The target is the BioF2-like acetyltransferase domain-containing protein from Arenimonas maotaiensis, or possibly one domain of it.

Target sequence: MDINTGTYDGYLQSLSKNRRGYIRKKQRALESEFKIESVFSKSEDVYLSVFDETFEIQKLRWGTTRPRRSHEYMQAVRDSNSELFRDSLMAFLGIRANGRLISYRLGFIHENCFYDWNTSYDPGFEKFSPGALSIAYLVEKLIDEGVHKIDFMAGYYDYKLSYSPDPRIYENKLYVLCGSSLKARFVAWYFLYGRDKAKQVYSRIRDYRLVKWIRS

Starting minibinder: GPRIEPIDVVVILNGDKVYASIPAKDGEILPVKRVERLSPVILRVFFFDDDEKEQVIDLDLRDAN

Predicted complex (target, then binder):
């Protein structure tokens, strides 16, 4: 999605009348009932300060269908994302209502694009369409930061087999984001220069694994 | 034939550092423990699956979109 409209109002005017009206109506409804603050940050310290809140939102939305996560698992999630924030590769958007976090988005920042990676919201706010509003607040912040695009990364696939009789073939996505250094650009160039042929490649699995399939 | 379930992996190359991140369903992230570079084009990613079991997958960077 291209958001290079110069201003947030320019973005809203680029939408259909119905969609613009829907966003404005939901935003007014939420802001009339609560003191709303949006927070956008690329800071590791900010992420560490909100990590527990992001996990609580996930529990509110999915908690009745999920096992309790171990401390080791949660620490691995935090440490993995914290490393990306430390290197300025990840950004956080949070929406607070009366000081309480009600929605968030985590994404990668690369070459003027926000890659929408992880999002959740408090289901108690469903009537305000927090999914749609968090995108609107995100677009406002991204325009101010000089970010020109959002990539929604083409959805998640279901890992658990349904009892559905219909076989499904899913498209796999492997995103490679390179830094701006000459060394990183040389590595990306080496891949492109050294390979002319379309290839089918199997991700190798050791013992306990998921299978990745790439179609050319 | 067998049902093939995809996995989305984001690989970030930043200088000499290599990162990977793996989405899960329902607003979760599968934690990546480490990434090993086996060759200029092959990465080995160690992560916890949705059952909190340690898994290993090999990625070929030539297959990137």
């Amino acid at each position: 999605m291209d958001i290079n409209t110069g201003t947030y109002d320019g973005y809203l005017q680029s939408l259909s009348k119905n969609r613009r009206g829907y966003i404005r109506k939901k935003q007014r409804a939420l802001e009339s009932e609560f003191k709303i603050e949006s927070v956008f940050s690329k800071s590791e310290d900010v992420y560490l300060s909100v990590f527990d809140e992001t996990f609580e939102i996930q529990k509110l939305r999915w908690g009745t269908t999920r096992p309790r996560r171990s401390h080791e698992y949660m620490q691995a999630v935090r440490d993995s994302n914290s490393e990306l924030f430390r290197d300025s590769l990840m950004a956080f958007l949070g929406i607070r209502a009366n000081g309480r976090l009600i929605s968030y988005r985590l994404g990668f920042i690369h070459e003027n694009c926000f890659y929408d990676w992880n999002t959740s919201y408090d289901p108690g706010f469903e009537k305000f369409s927090p999914g749609a509003l968090s995108i609107a607040y995100l677009v406002e912040k991204l325009i101010d930061e000089g970010v020109h695009k959002i990539d929604f990364m083409a959805g998640y696939y279901d890992y658990k087999l349904s009892y559905s009789p219909d076989p499904r073939i899913y498209e796999n996505k492997l995103y490679v984001l390179c830094g701006s250094s000459l060394k990183a650009r040389f590595v990306a160039w080496y891949f492109l220069y050294g390979r002319d042929k379309a290839k089918q490649v199997y991700s190798r699995i050791r013992d306990y694994r998921l299978v990745k399939w790439i179609r050319s | 034939g067998p049902r093939i379930e995809p996995i989305d992996v984001v690989v970030i190359l930043n200088g000499d550092k290599v990162y990977a991140s793996i989405p899960a369903k329902d607003g979760e992230i599968l934690p990546v423990k480490r990434v090993e570079r086996l060759s200029p084009v092959i990465l080995r990613v160690f992560f916890f699956d949705d059952d909190e079991k340690e898994q290993v997958i090999d990625l070929d960077l030539r297959d990137a979109n």

All structures and outcomes here were computed, not measured, with each edit judged by how its predicted interface compared with that of the baseline, the best design up to that point.

The first mutant, I12→Y, was predicted to be harmful. I12, in the binder's first strand, had nestled against the target's L89, F108 and L177, and with tyrosine the model could not place the binder reliably. That greasy patch may have had no room for a larger ring with a polar tip.

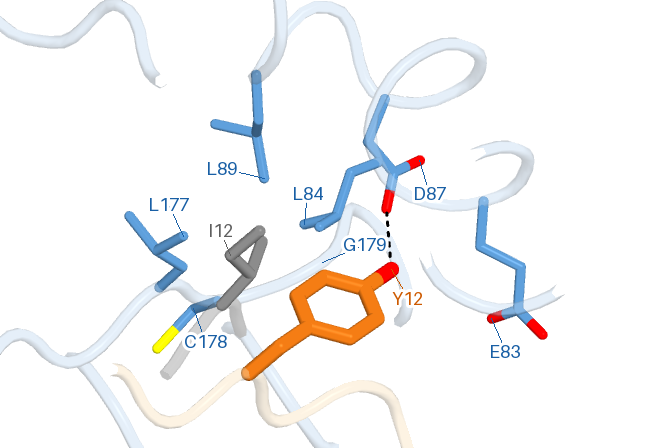
I12→Y near the target's L89 and L177, with the old side chain gray, the new one orange and target residues blue. Only one of the repeated predictions is pictured each time, with dashes for its possible hydrogen bonds; some don't hold up in repeat predictions, and the text doesn't count them.

K17→Y, in the second strand, also came out behind in the prediction. The lysine had formed a salt bridge with the target's D87, which uncharged tyrosine could not replace. The mutant's pose was uncertain, so the lost charge pair was only a plausible cause.

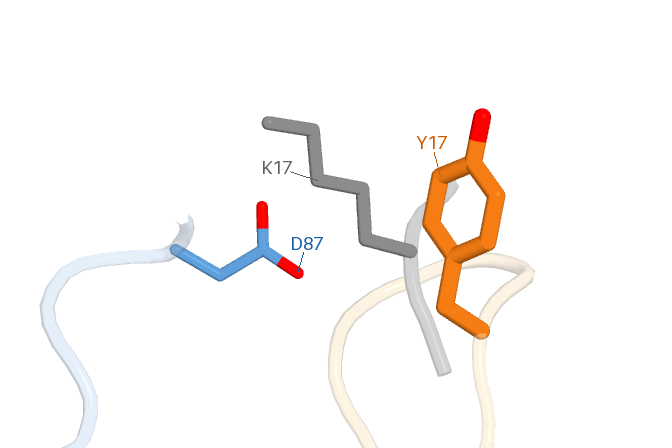
K17→Y beside the target's D87.

With V32→L, the binder was less likely to bind, by the model. This loop valine had only grazed the target's S80, yet leucine left the complex without a dependable pose. So faint a contact did not explain the setback.

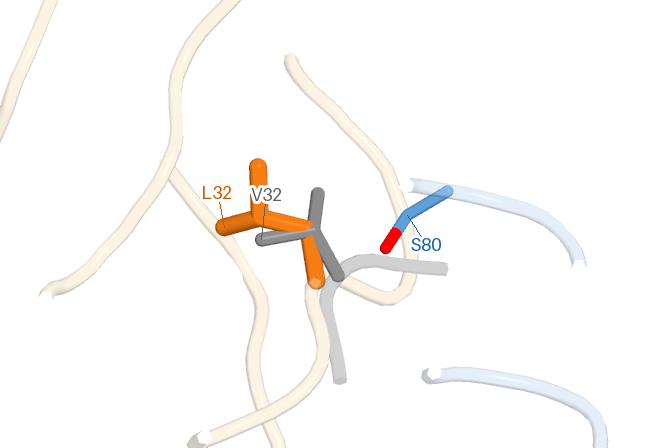
V32→L beside the target's S80.

The pair I12→K and Y19→R was predicted to be deleterious. It put a charge at the hydrophobic position 12 and removed a second-strand ring that had lain against the target's E83, L84, D87 and L89, hydrogen bonding to D87. No trustworthy pose emerged. Both edits gave up nonpolar contact around L89, and either could have been responsible.

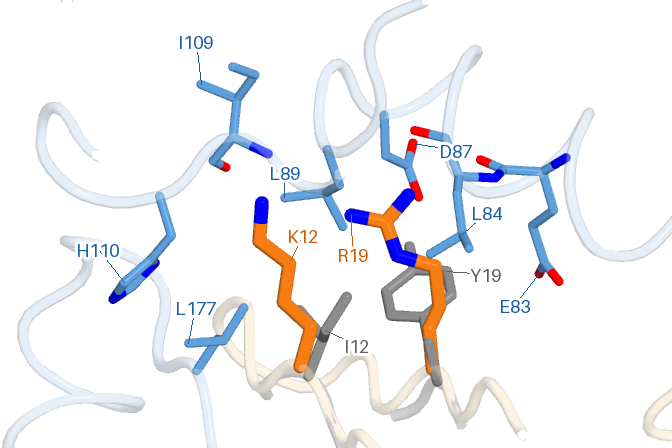
I12→K and Y19→R laid onto the earlier pose, near the target's E83, L84, D87, L89 and L177.

S21→V with D49→I was expected to hurt badly. In the second strand, S21 had sat against the target's F108 and W117 and hydrogen bonded to the latter, while D49, in the fourth, merely brushed the target's Y73. The model could not settle on a pose. Losing the serine hydroxyl was a natural suspect, but neither edit was tested alone.

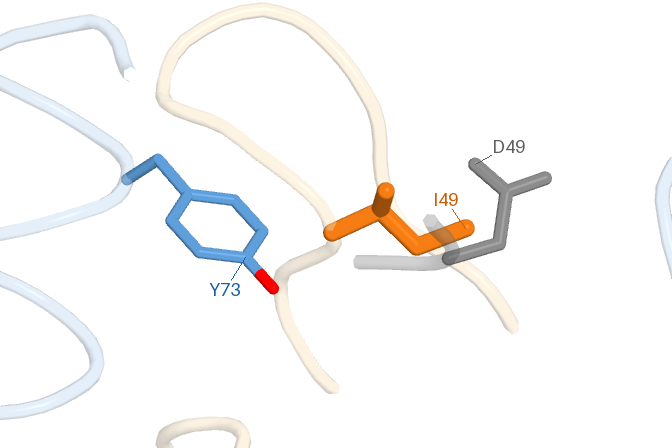
D49→I laid onto the earlier pose, beside the target's Y73.

K25→E together with Q55→R fell behind in the prediction, again with no reliable pose. The loop residue K25 had bonded to the target's R66 through its backbone, which glutamate could in principle also do, and the binder's Q55 had no consistent partner. The contacts offered no clear explanation.

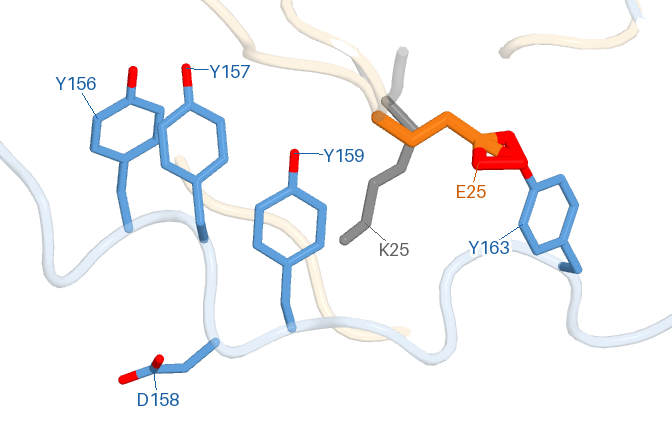
K25→E near the target's Y156, Y157 and D158.

D26→Y was predicted to be neutral. This loop position traded a salt bridge with the target's R66 for ring contacts along T65, R66 and P67 and a hydrogen bond to the T65 backbone, while holding on to W62. The pose shifted, and the binder's V41 left the target's F191. Gains and losses seemed to cancel, and the starting design remained the baseline.

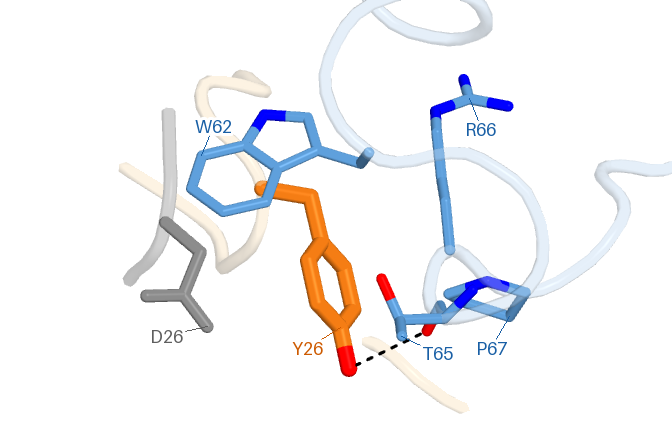
D26→Y among the target's W62, T65, R66 and P67.

P23→R with D63→N came out far ahead in the prediction. In the second strand, proline had rested against the target's W117 and Y156. Arginine kept the W117 contact and added a hydrogen bond to its backbone, something proline cannot donate. Loop position 63 stayed peripheral, skimming the target's L174.

As the pose shifted, the binder's D8 reached the target's W117, its E28 and D49 bonded to the target's Y73 and Y170 respectively, and its R62 escaped the like-charged target R195. The arginine looked the likelier contributor, though the edits were never separated. Both entered the baseline.

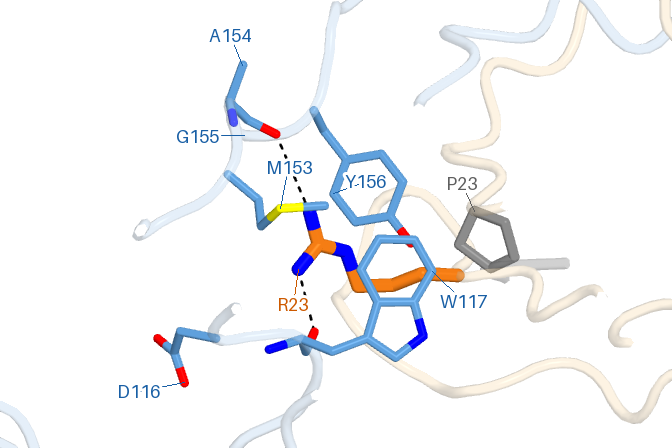
P23→R near the target's W117, M153 and Y156.

P40→Y made no real difference to the prediction. The loop proline had leaned on the target's Y190, whereas tyrosine only glanced off F191. Elsewhere, the binder's E28 exchanged polar links to the target's R66, R69 and Y73 for contact with W62. The larger ring apparently found no useful niche and was not kept.

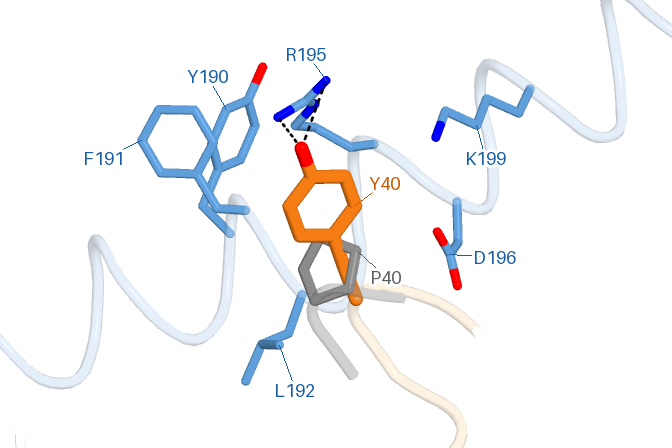
P40→Y near the target's Y190 and F191.

K25→E returned, now with V32→I, and the pair was predicted to be harmless but no better. Position 25 lost a faint contact with the target's Y156, isoleucine settled against the target's S80, and the binder's E52 lost its salt bridge to the target's R69. Glutamate was thus tolerated in this setting. Isoleucine, unlike the earlier leucine, preserved valine's branching near the backbone, which may have mattered, although the baseline had also changed. Neither edit was retained.

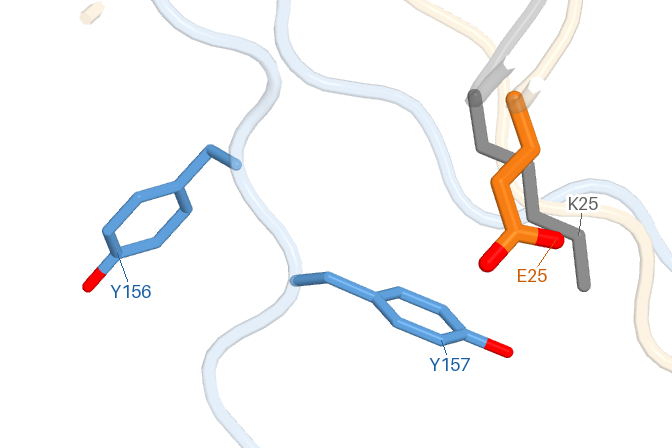
K25→E near the target's Y156 and Y157.

L13→D was predicted to be beneficial. Leucine, in the first strand, had lain against the target's V176 and C178. Aspartate gave that up but kept the backbone pairing with L177 and restored a pairing with G179 seen in the starting design. In the shifted pose, the binder's K17 also formed a salt bridge with the target's E83. Strand pairing may have counted for more here than hydrophobic cover, and D13 joined the baseline.

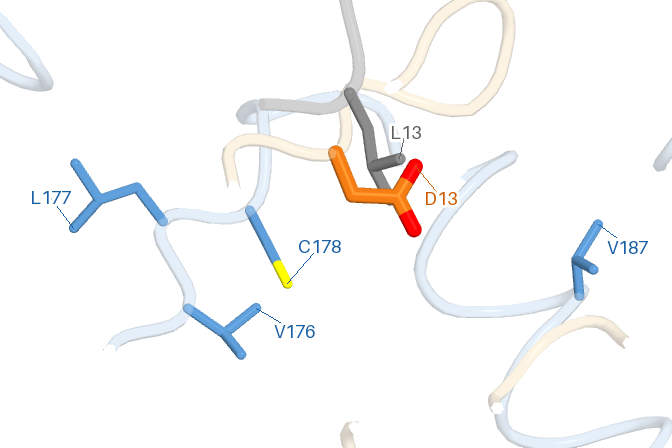
L13→D beside the target's V176, L177 and C178.

N14→S with D26→E left the binder much less likely to bind, by the model, and its placement became uncertain. N14 had hardly reached the target's G179, while D26 had contacted W62 and paired with R66. Glutamate preserved the charge, and position 26 had earlier accepted tyrosine, so the contacts did not account for a drop this large or single out either loop edit.

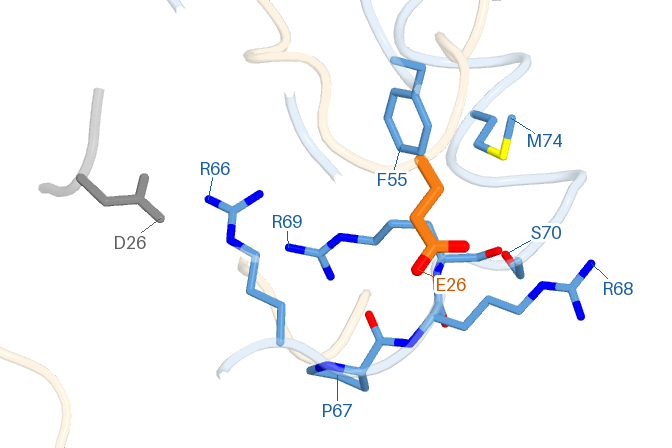
D26→E laid onto the earlier pose, near the target's R66, P67 and R69.

I29→W was expected to hurt. The loop isoleucine had fitted against the target's W117 and N118. Tryptophan kept N118 and reached Q58, V77 and Y73, but left W117. The binder shifted, breaking hydrogen bonds from its S21 to the target's W117 and from its E28 to the target's W62. The bulky ring probably won its new contacts at the expense of better ones.

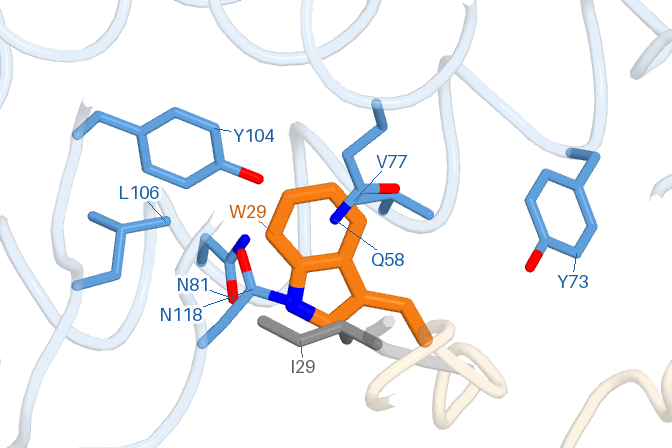
I29→W among the target's Q58, Y73, V77 and N118.

The prediction was essentially unchanged by D58→S. Neither side chain at this fifth-strand position made lasting contact with the target, which probably explained the indifference. The baseline stayed as it was.

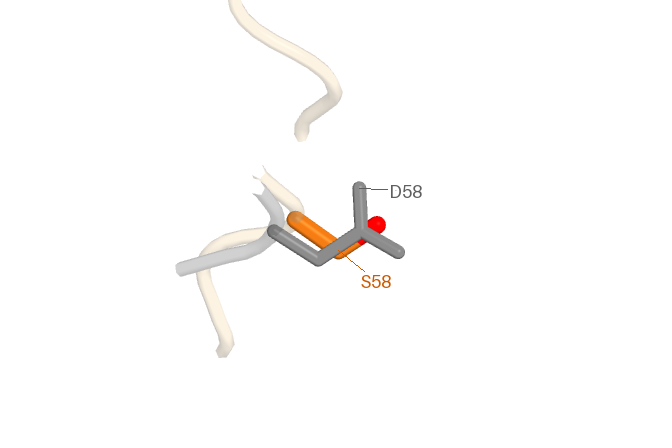
D58→S, with no target residue close enough to be drawn.

P6→F with D58→E was predicted to be helpful. In the loop before the first strand, proline had touched the target's Y156, whereas phenylalanine lay against Y157 and E171, presumably offering a broader nonpolar face. E58 only just reached the target's V211. Both edits were carried forward.

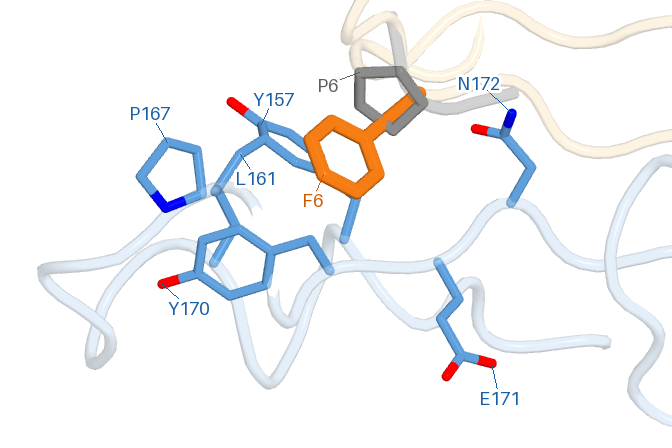
P6→F, with the old binder laid onto the new pose, near the target's Y157 and E171.

The reversal F6→P, with E58 left in place, was predicted to be deleterious. Proline went back to the target's Y156 and also touched L161, abandoning Y157 and E171. The binder's R3 came close to the like-charged target R168, and its D50 lost salt bridges with the target's R66 and R69. This isolated the phenylalanine as a contributor to the preceding gain, and F6 stayed.

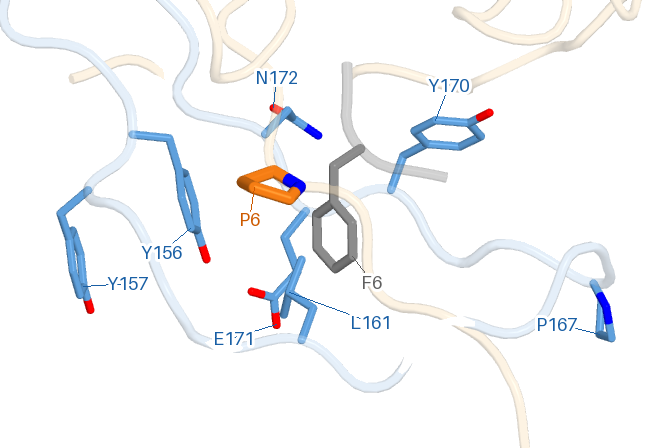
F6→P near the target's Y156, Y157, L161 and E171.

I7→V came out level in the prediction. Both first-strand residues touched the target's N172 and paired with the K173 backbone. Valine added contact with Y170 and swapped a hydrogen bond to N172 for one to the E171 backbone. Either strand-friendly side chain seemed to serve, and I7 remained.

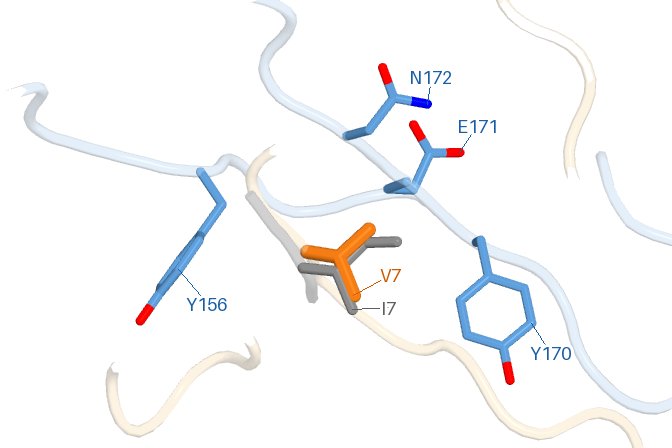
I7→V, with the old binder laid onto the new pose, near the target's Y170, E171 and N172.

V9→I was predicted to be neutral. Isoleucine preserved the first strand's backbone bonds to the target's K173 and Y175 and its contact with L174, and also reached N172. The extra carbon brought no net benefit, perhaps because the backbone did most of the work, and V9 remained.

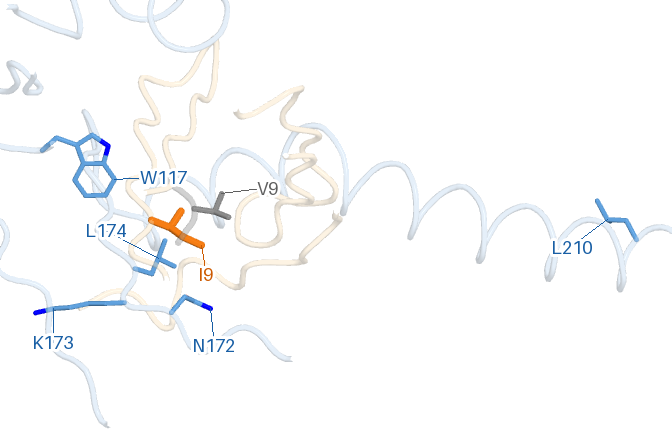
V9→I beside the target's N172, K173 and L174.

The best design overall carried P6→F, L13→D, P23→R, D58→E and D63→N. It came out far ahead of the start in the prediction, with a confidently modelled interface.

Final sequence: GPRIEFIDVVVIDNGDKVYASIRAKDGEILPVKRVERLSPVILRVFFFDDDEKEQVIELDLRNAN

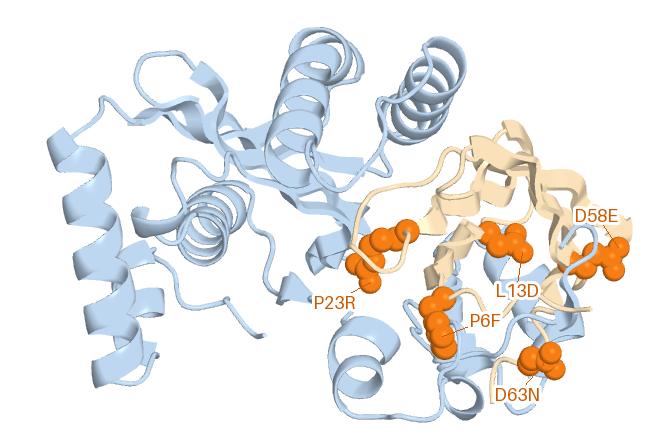
The final complex, with the target pale blue, the binder pale orange and side chains that differ from the start as orange spheres.

For this target, the predictions favored a binder strand, positions 7 to 13, whose backbone paired with the target from K173 to G179. Valine or isoleucine suited binder positions 7 and 9, while aspartate beat leucine at 13. The binder's V10 and I12 covered the hydrophobic patch around the target's F108 and L177, and phenylalanine at 6 beat proline beside the target's Y157.

Around the target's W117, the favored design had a small hydroxyl at binder position 21, an arginine bonding to the target backbone at 23 and a compact hydrophobic side chain at 29, though the first two were varied only alongside other edits. Its K17 and Y19 engaged the target's acidic D87, and its D26, D50 and E52 met the target's basic R66 and R69, with tyrosine also tolerated at 26.

The predictions argued against tyrosine at binder positions 12 and 17, tryptophan at 29 and leucine at 32. They also disfavored the combined edits that put positive charges at 12 and 19, made 21 and 49 hydrophobic, or paired S14 with E26, and, on the starting design, E25 with R55.